Side-chain substitutions in a minibinder against UDP-glucose 6-dehydrogenase

Our target is UDP-glucose 6-dehydrogenase from Pseudomonadota.

Target sequence: MNYQQKNKLVQFIKHYFGEDLRGKTFALWGLAFKPNTDDMREASSRVLMEALWAAGASVQAYDPEAMNETQRIYGDRDDLKLMGTKEAALKGADALVICTEWQNFRAPDFDVIKGALKQPVIFDGRNLYDPERLQNRGFTYYAIGRGASVQPVI

Starting minibinder sequence: SIIAEIYLIISELFDEIDELEEEGKEENKEIIKELYQQIFYYLQILIELGNEDAKDYLIYFFFDQ

Co-folded model of the target and the binder:
């Protein structure tokens, strides 16, 4: 994911929720730069979290490998919670954001996602899901990947 | 629910796969294969229970590659 794609994800979030994100909490699946590493040096999650925090939002995050490195980089913050499972990260969040294409994230229970989020909204930086399937399940879905992004159906 | 519990098992299997792939060791390849076989088994159970998403996952992981 290049820098322009990283900015697109933040732009989608702000387009949907507005520029002021105070009182919003985002579930974040993926912190690492890519699967099979804990490396965060060029991770899109850093750009995203810092932009969300600057706009006043909180983040609840899960990553299979990179949570210790994230704790090391950012320390204790009132607006960051590192969660023990991807499902725990969802609870009470306004929407889901995906930054790393871990295999764990490719086969979720969409009923659990829908029940846990305040709105059934997914901002997918890795193009993991079929937009038509998400639309049919009642999700608003913003996708970024090597192909064209698609607009959700409201 | 039983469907949600099975998805938690699948999630744990994928977590283990992600950890083993992060390690990058050649000897892990057979373990990873066995974990995918277990995922296949659990996806079949989800299909029998009427979960439509599990059909798509089974095709993606085992037939579209």
């Amino acid at each position: 994911m290049n820098y322009q794609q990283k900015n697109k994800l933040v732009q989608f979030i702000k387009h949907y929720f507005g520029e002021d994100l105070r009182g919003k909490t985002f579930a974040l699946w993926g912190l690492a730069f890519k699967p099979n590493t804990d490396d965060m040096r060029e991770a899109s999650s850093r750009v995203l979290m810092e932009a969300l925090w600057a706009a006043g939002a909180s983040v609840q995050a899960y990553d299979p490998e990179a949570m210790n490195e994230t704790q090391r980089i950012y320390g204790d913050r009132d607006d960051l919670k590192l969660m023990g499972t991807k499902e725990a990260a969802l609870k009470g969040a306004d929407a889901l954001v995906i930054c790393t294409e871990w295999q764990n994230f490719r086969a979720p229970d969409f009923d659990v996602i829908k029940g846990a989020l305040k709105q059934p909204v997914i901002f997918d930086g890795r193009n993991l899901y079929d937009p038509e399937r998400l639309q049919n399940r009642g999700f608003t879905y913003y996708a970024i990947g090597r192909g064209a992004s698609v607009q959700p159906v409201i | 629910s039983i469907i949600a519990e099975i998805y938690l098992i699948i999630s744990e299997l994928f977590d283990e796969i992600d950890e083993l792939e992060e390690e990058g060791k050649e000897e892990n390849k057979e373990i990873i294969k066995e974990l995918y076989q277990q995922i296949f088994y659990y996806l079949q159970i989800l299909i029998e229970l009427g979960n439509e998403d599990a059909k798509d996952y089974l095709i993606y992981f085992f037939f579209d590659q």

Every structure and outcome here comes from a model's prediction, and none from an experiment.

The first candidate, the S11M form of the binder, is predicted to grip the target far less tightly. Ser11, on the binder's first helix, hydrogen-bonds to the target's Lys86 and Asn104. With methionine there, no reliable bound arrangement emerges. The site probably needs a small polar group, and methionine is long and greasy. The starting design remains our best so far, the incumbent.

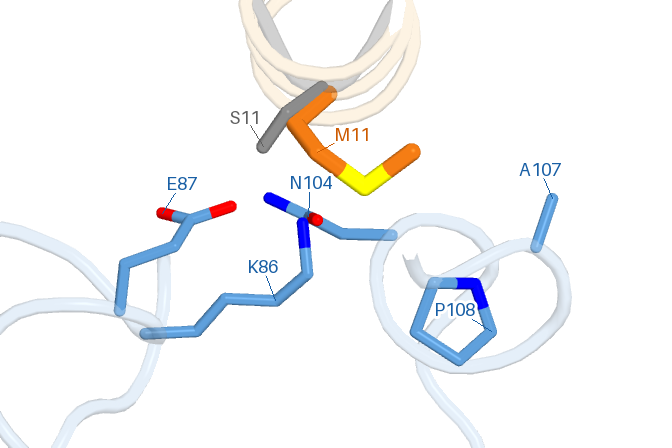
S11M is overlaid on the incumbent's pose, with the old side chain gray, the new one orange, and target residues including Lys86, Glu87 and Asn104 blue. Only one of the repeated predictions is pictured each time, with dashes for its possible hydrogen bonds; the discussion ignores those that don't recur across predictions.

When D53H is applied, contact with the target should weaken sharply. Asp53, on the binder's third helix, forms a salt bridge with the target's Arg137, and the histidine variant cannot be placed with confidence. Histidine carries no negative charge, so losing that pairing is the likely cost.

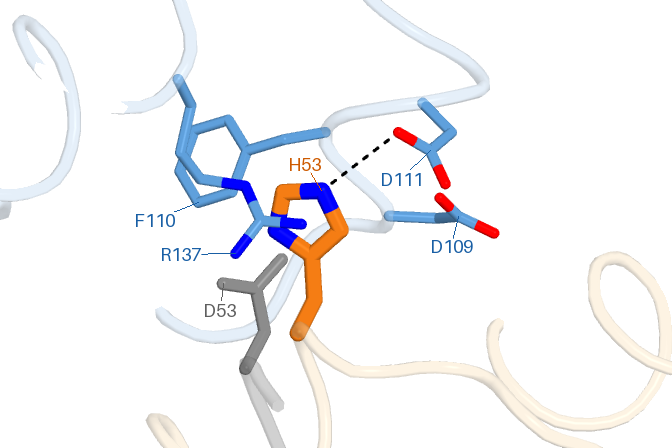
D53H is shown with the target's Asp109, Phe110, Asp111 and Arg137.

With the incumbent as the baseline, F61A greatly lowers predicted affinity. The binder's Phe61, also on the third helix, rests against the target's Arg106 and Ala107. Cutting it back to a methyl group leaves the binding mode uncertain, which suggests that the ring's broad nonpolar surface matters.

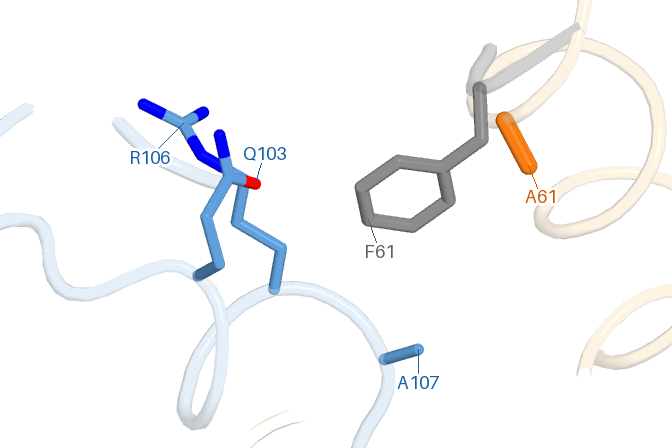
F61A is shown with the target's Gln103, Arg106 and Ala107.

The F14Y form is expected to hold the target less tightly. Phe14, on the binder's first helix, lies against the target's Gln103 and Asn104. Tyrosine adds only a hydroxyl, yet the modelled complex becomes unreliable. Perhaps that group is hard to accommodate here, even among polar neighbours.

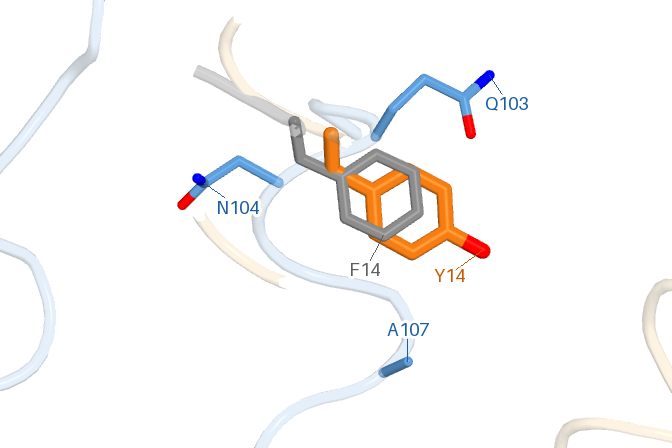
F14Y appears beside the target's Gln103, Asn104 and Ala107.

When we apply E19R, predicted binding strengthens greatly. Glu19, on the binder's first helix, puts a negative charge close to the target's Glu65, whereas arginine settles against that same glutamate. The natural inference is that a repulsion has given way to a compatible contact. This candidate becomes the incumbent, and E19R is carried forward.

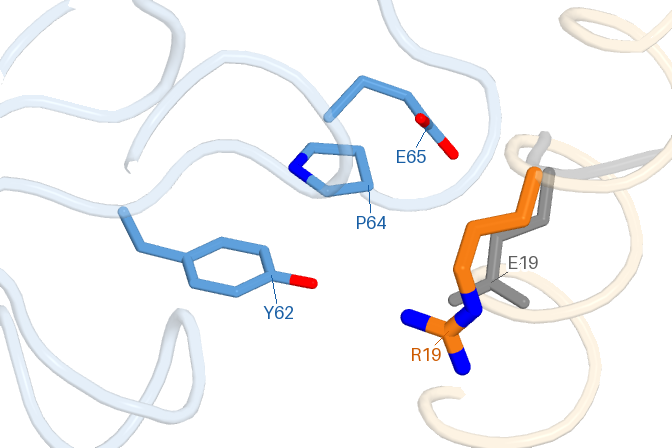
E19R is shown with the target's Tyr62, Pro64 and Glu65.

Against this new baseline, Y57D lowers computed affinity a great deal. Tyr57, on the binder's third helix, covers the target's Ala107 and Pro108 and hydrogen-bonds to the backbone of Pro108. The aspartate variant finds no convincing placement. A short, charged side chain is presumably a poor partner for this nonpolar stretch of loop.

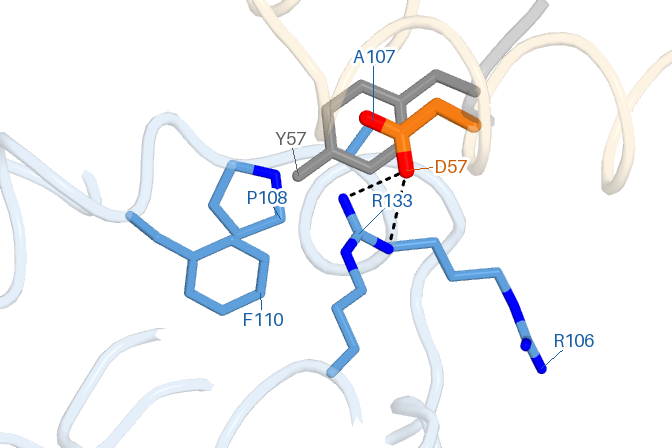
Y57D appears among target residues including Arg106, Ala107 and Pro108.

The Y57E form is likewise predicted to grip far less tightly. Glutamate reaches further than aspartate, but the bound arrangement is again unresolved. Neither acid offers a ring to lay on the target's Ala107 and Pro108, or a hydrogen-bond donor for the backbone, and either loss could explain both results.

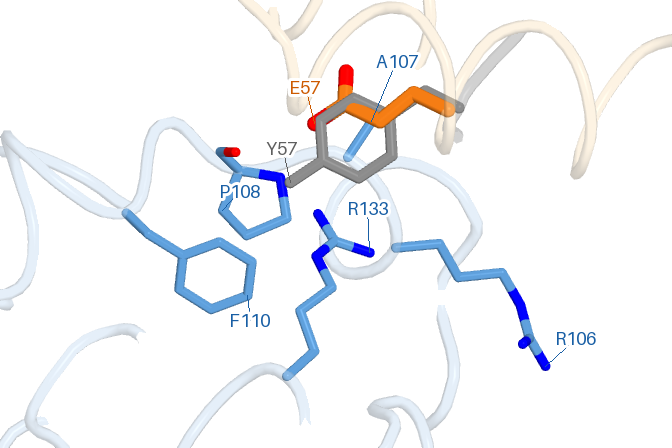
Y57E is overlaid on the incumbent's pose, near the target's Ala107, Pro108 and Arg133.

When D15S is applied, contact with the target should weaken. In the incumbent, Asp15 on the first helix leans on the target's Tyr62 and hydrogen-bonds to both Tyr62 and Asn104. Serine keeps only the bond to Asn104. Elsewhere, the backbone of binder Ser11 gains a bond to Asn104, while binder Asp18 loses its packing against target Gln103. Serine is probably too short to engage Tyr62.

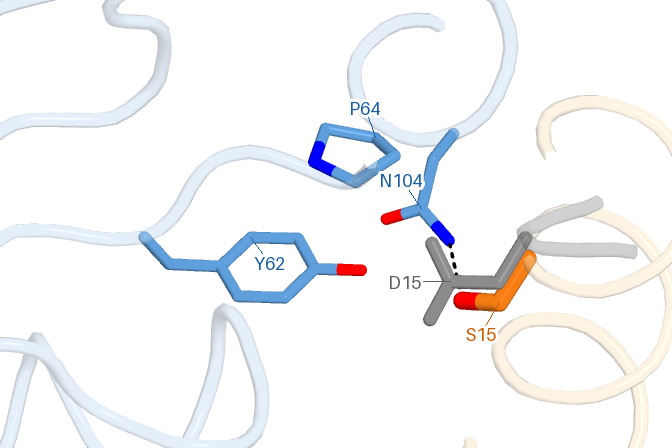
D15S is shown with the target's Tyr62, Pro64 and Asn104.

Relative to the incumbent, S11E sharply lowers predicted affinity. The binder gives up the serine that bonds to the target's Lys86 and Asn104, and no dependable complex results. Glutamate might in principle pair with that lysine, but the target's Glu87 is also nearby. Taken together with methionine, it suggests that this position has little room for a long side chain.

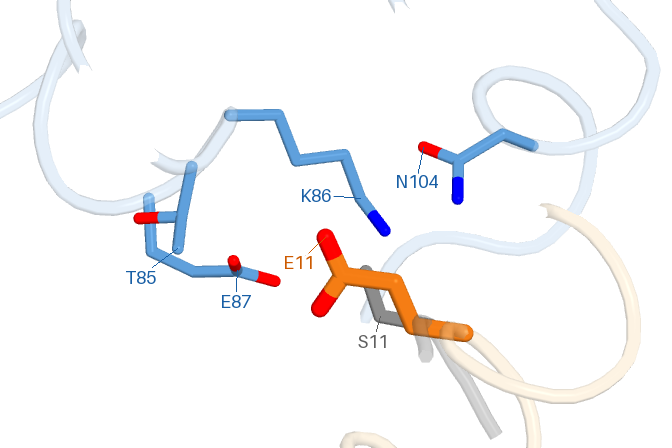
S11E appears with the target's Thr85, Lys86, Glu87 and Asn104.

The F61N form is modelled as holding the target much more loosely. The incumbent's Phe61 lies against the target's Arg106, and with asparagine the binder's position becomes doubtful. A small polar amide seems no better than alanine at standing in for the ring.

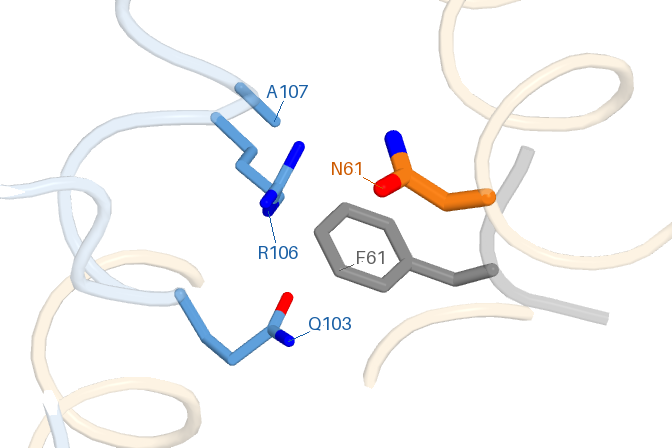
F61N is shown with the target's Gln103, Arg106 and Ala107.

With Y7I in place, binding is expected to weaken greatly. Tyr7, early in the binder's first helix, sits against the target's Pro108 and Asp109. The isoleucine variant yields no trustworthy arrangement. Aromatic rings often stack well on proline, so the flat shape may matter more here than hydrophobic character alone.

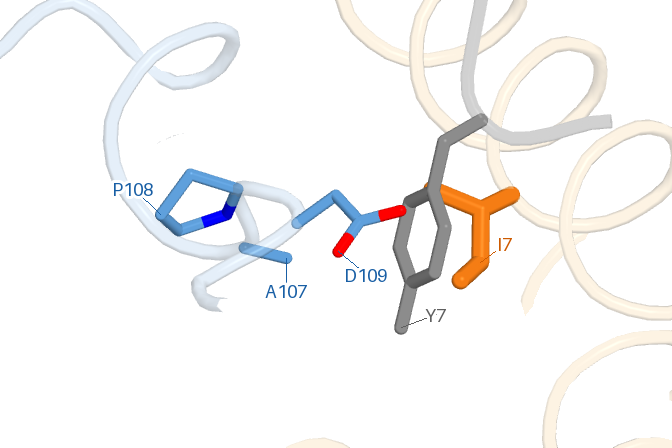
Y7I appears beside the target's Ala107, Pro108 and Asp109.

Compared with the incumbent, F61D lowers predicted affinity by a wide margin. The binder trades its ring contact with target Arg106 for a salt bridge to target Arg133, and other contacts shift. Binder Asp15 now presses on target Asn104, and binder Asp53 bonds to the backbone of target Phe110 but approaches the like-charged Asp109. The binder's Leu8 and Arg19 lose their packing on the target's Glu87 and Glu65, respectively, and its Asp18 loses the bond to the Asn104 backbone. A new salt bridge apparently cannot repay the missing ring and the wider disturbance.

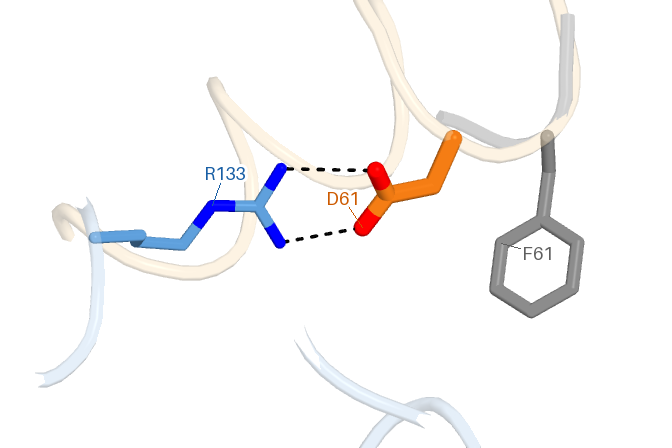
F61D is shown with the target's Arg133, the old binder overlaid on the new pose.

The L8F form is predicted to grip less tightly. Leu8, on the binder's first helix, nestles against the target's Glu87. Phenylalanine only grazes Thr85 and Glu87, and binder Asp18 loses its packing on target Gln103. The larger side chain makes the poorer contact, which points to a mismatch of shape.

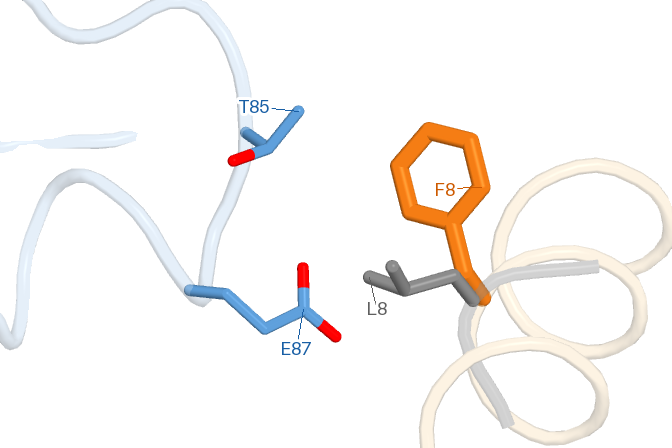
L8F is shown with the target's Thr85 and Glu87.

When L8N is applied, modelled binding weakens severely. Asparagine is close to leucine in size, yet it hardly meets the target's Glu87. Both replacements lose the snug fit, and asparagine may fare worse because it gives up nonpolar surface as well. Even a glutamate has a hydrocarbon stem for a leucine to rest on.

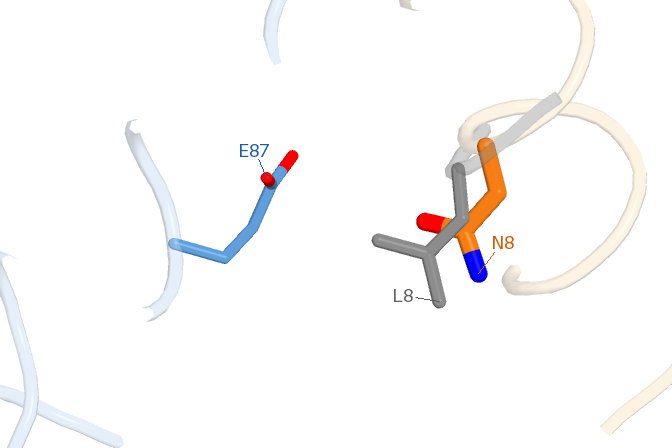
L8N appears beside the target's Glu87.

With the incumbent as the baseline, D56E keeps predicted affinity about level. Asp56, on the binder's third helix, both touches the target's Arg133 and forms a salt bridge with it. Glutamate keeps the packing without the bridge. Retaining a negative charge nearby may be enough, but there is no clear gain, and Asp56 stays.

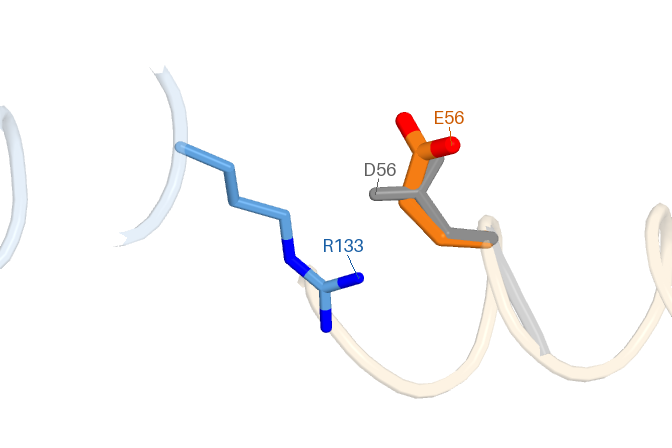
D56E is shown with the target's Arg133.

The E16K form is predicted to grip the target more tightly. Neither glutamate nor lysine at this first-helix position makes a lasting contact with the target, although binder Arg19 now rests on target Pro64. Direct contacts at position 16 therefore don't explain the gain. The charge reversal may reposition Arg19, or suit the acidic surface around the target's Glu65. E16K joins E19R in the incumbent.

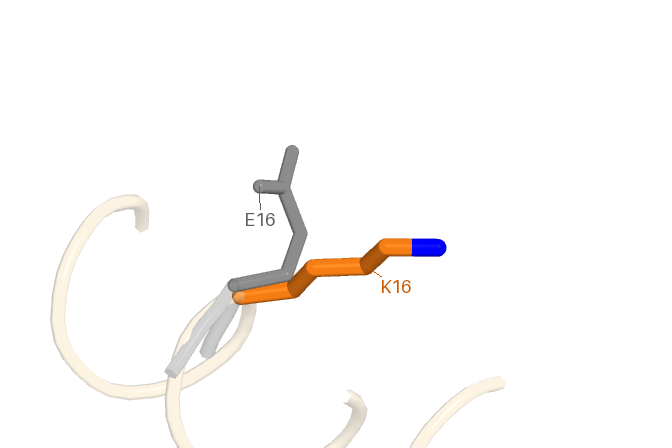
E16K is shown on the binder, with no target residue close enough to draw.

When D18Y is applied, contact with the target should weaken drastically. Asp18, on the binder's first helix, tucks against the target's Trp102 and Gln103 and hydrogen-bonds to the backbone of Gln103 and Asn104. With tyrosine, the complex is no longer well defined. A compact carboxylate suits the exposed backbone amides at the start of a helix, and a bulky ring probably cannot take over that job.

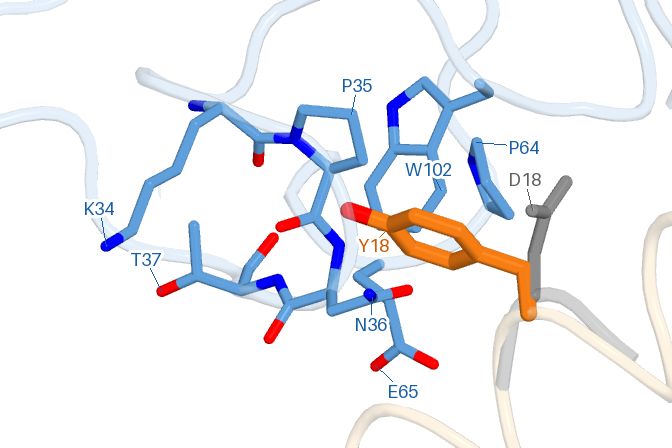
D18Y is overlaid on the incumbent's pose, among target residues including Asn36, Pro64, Glu65 and Trp102.

Set against the incumbent, E22A raises computed affinity. Glu22, at the end of the binder's first helix, touches the target's Asn36 but sits near the like-charged Glu65. Alanine lies against both. As at position 19, relief of charge repulsion is the likely reason, and here it takes no positive charge. E22A is carried forward.

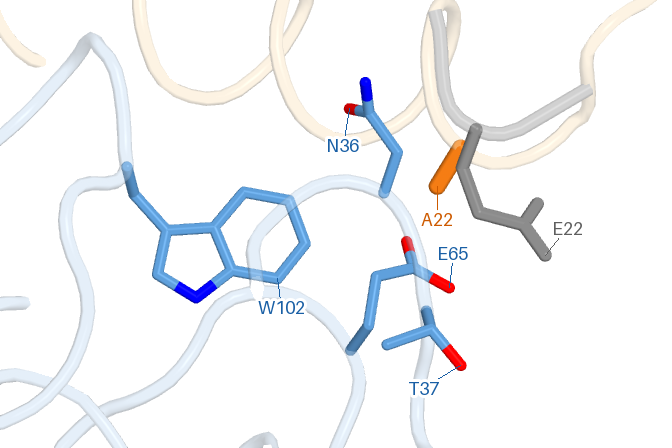
E22A is shown with the target's Asn36, Thr37, Glu65 and Trp102.

The Y60W form is expected to grip about as tightly as the incumbent. Tyr60, on the binder's third helix, lies along the target's Arg106 and hydrogen-bonds to it. Tryptophan keeps the packing and loses the bond. Either that bond contributes little or the larger ring makes up for it. The incumbent keeps its tyrosine.

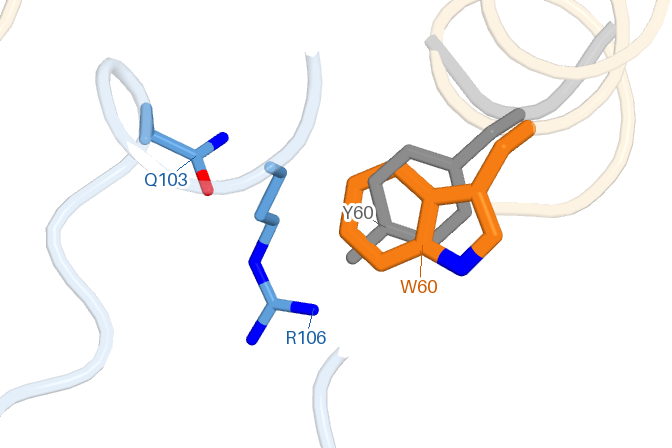
Y60W appears with the target's Gln103 and Arg106.

The best design in the series thus carries E16K, E19R and E22A. It ranks far above the start in predicted binding, and its interface is modelled with confidence.

Final minibinder sequence: SIIAEIYLIISELFDKIDRLEAEGKEENKEIIKELYQQIFYYLQILIELGNEDAKDYLIYFFFDQ

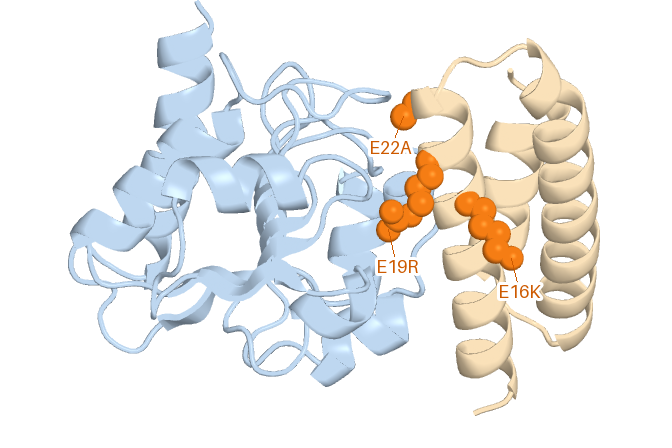
The whole final complex is shown with the target pale blue, the binder pale orange, and the side chains from E16K, E19R and E22A as orange spheres.

So what does this target want from a binder? Near the target's Glu65, the predictions favor shedding negative charge from the binder's first helix. Arginine suits position 19, where it ends up against the target's Pro64 and bonded to its backbone. Alanine suits position 22, and lysine is preferred at 16 even without a steady contact. Acids with specific partners are worth keeping, however: binder Asp15 for the target's Tyr62, Asp18 for the backbone of Gln103 and Asn104, and Asp53 for Arg137.

Along the target's stretch from Gln103 to Asp109, the predictions favor aromatic binder residues, namely Tyr7 and Tyr57 around Pro108, Phe14 on Gln103 and Asn104, and Phe61 on Arg106. They also favor a small hydrogen-bonding serine at binder position 11 and a close-fitting leucine at 8. There is some freedom at 56, which takes either acid, and at 60, which takes tyrosine or tryptophan. They argue against long or bulky side chains at 11 and 18, an added hydroxyl at 14, and trading the rings at 7, 57 or 61 for smaller or charged groups, even when a new salt bridge is on offer.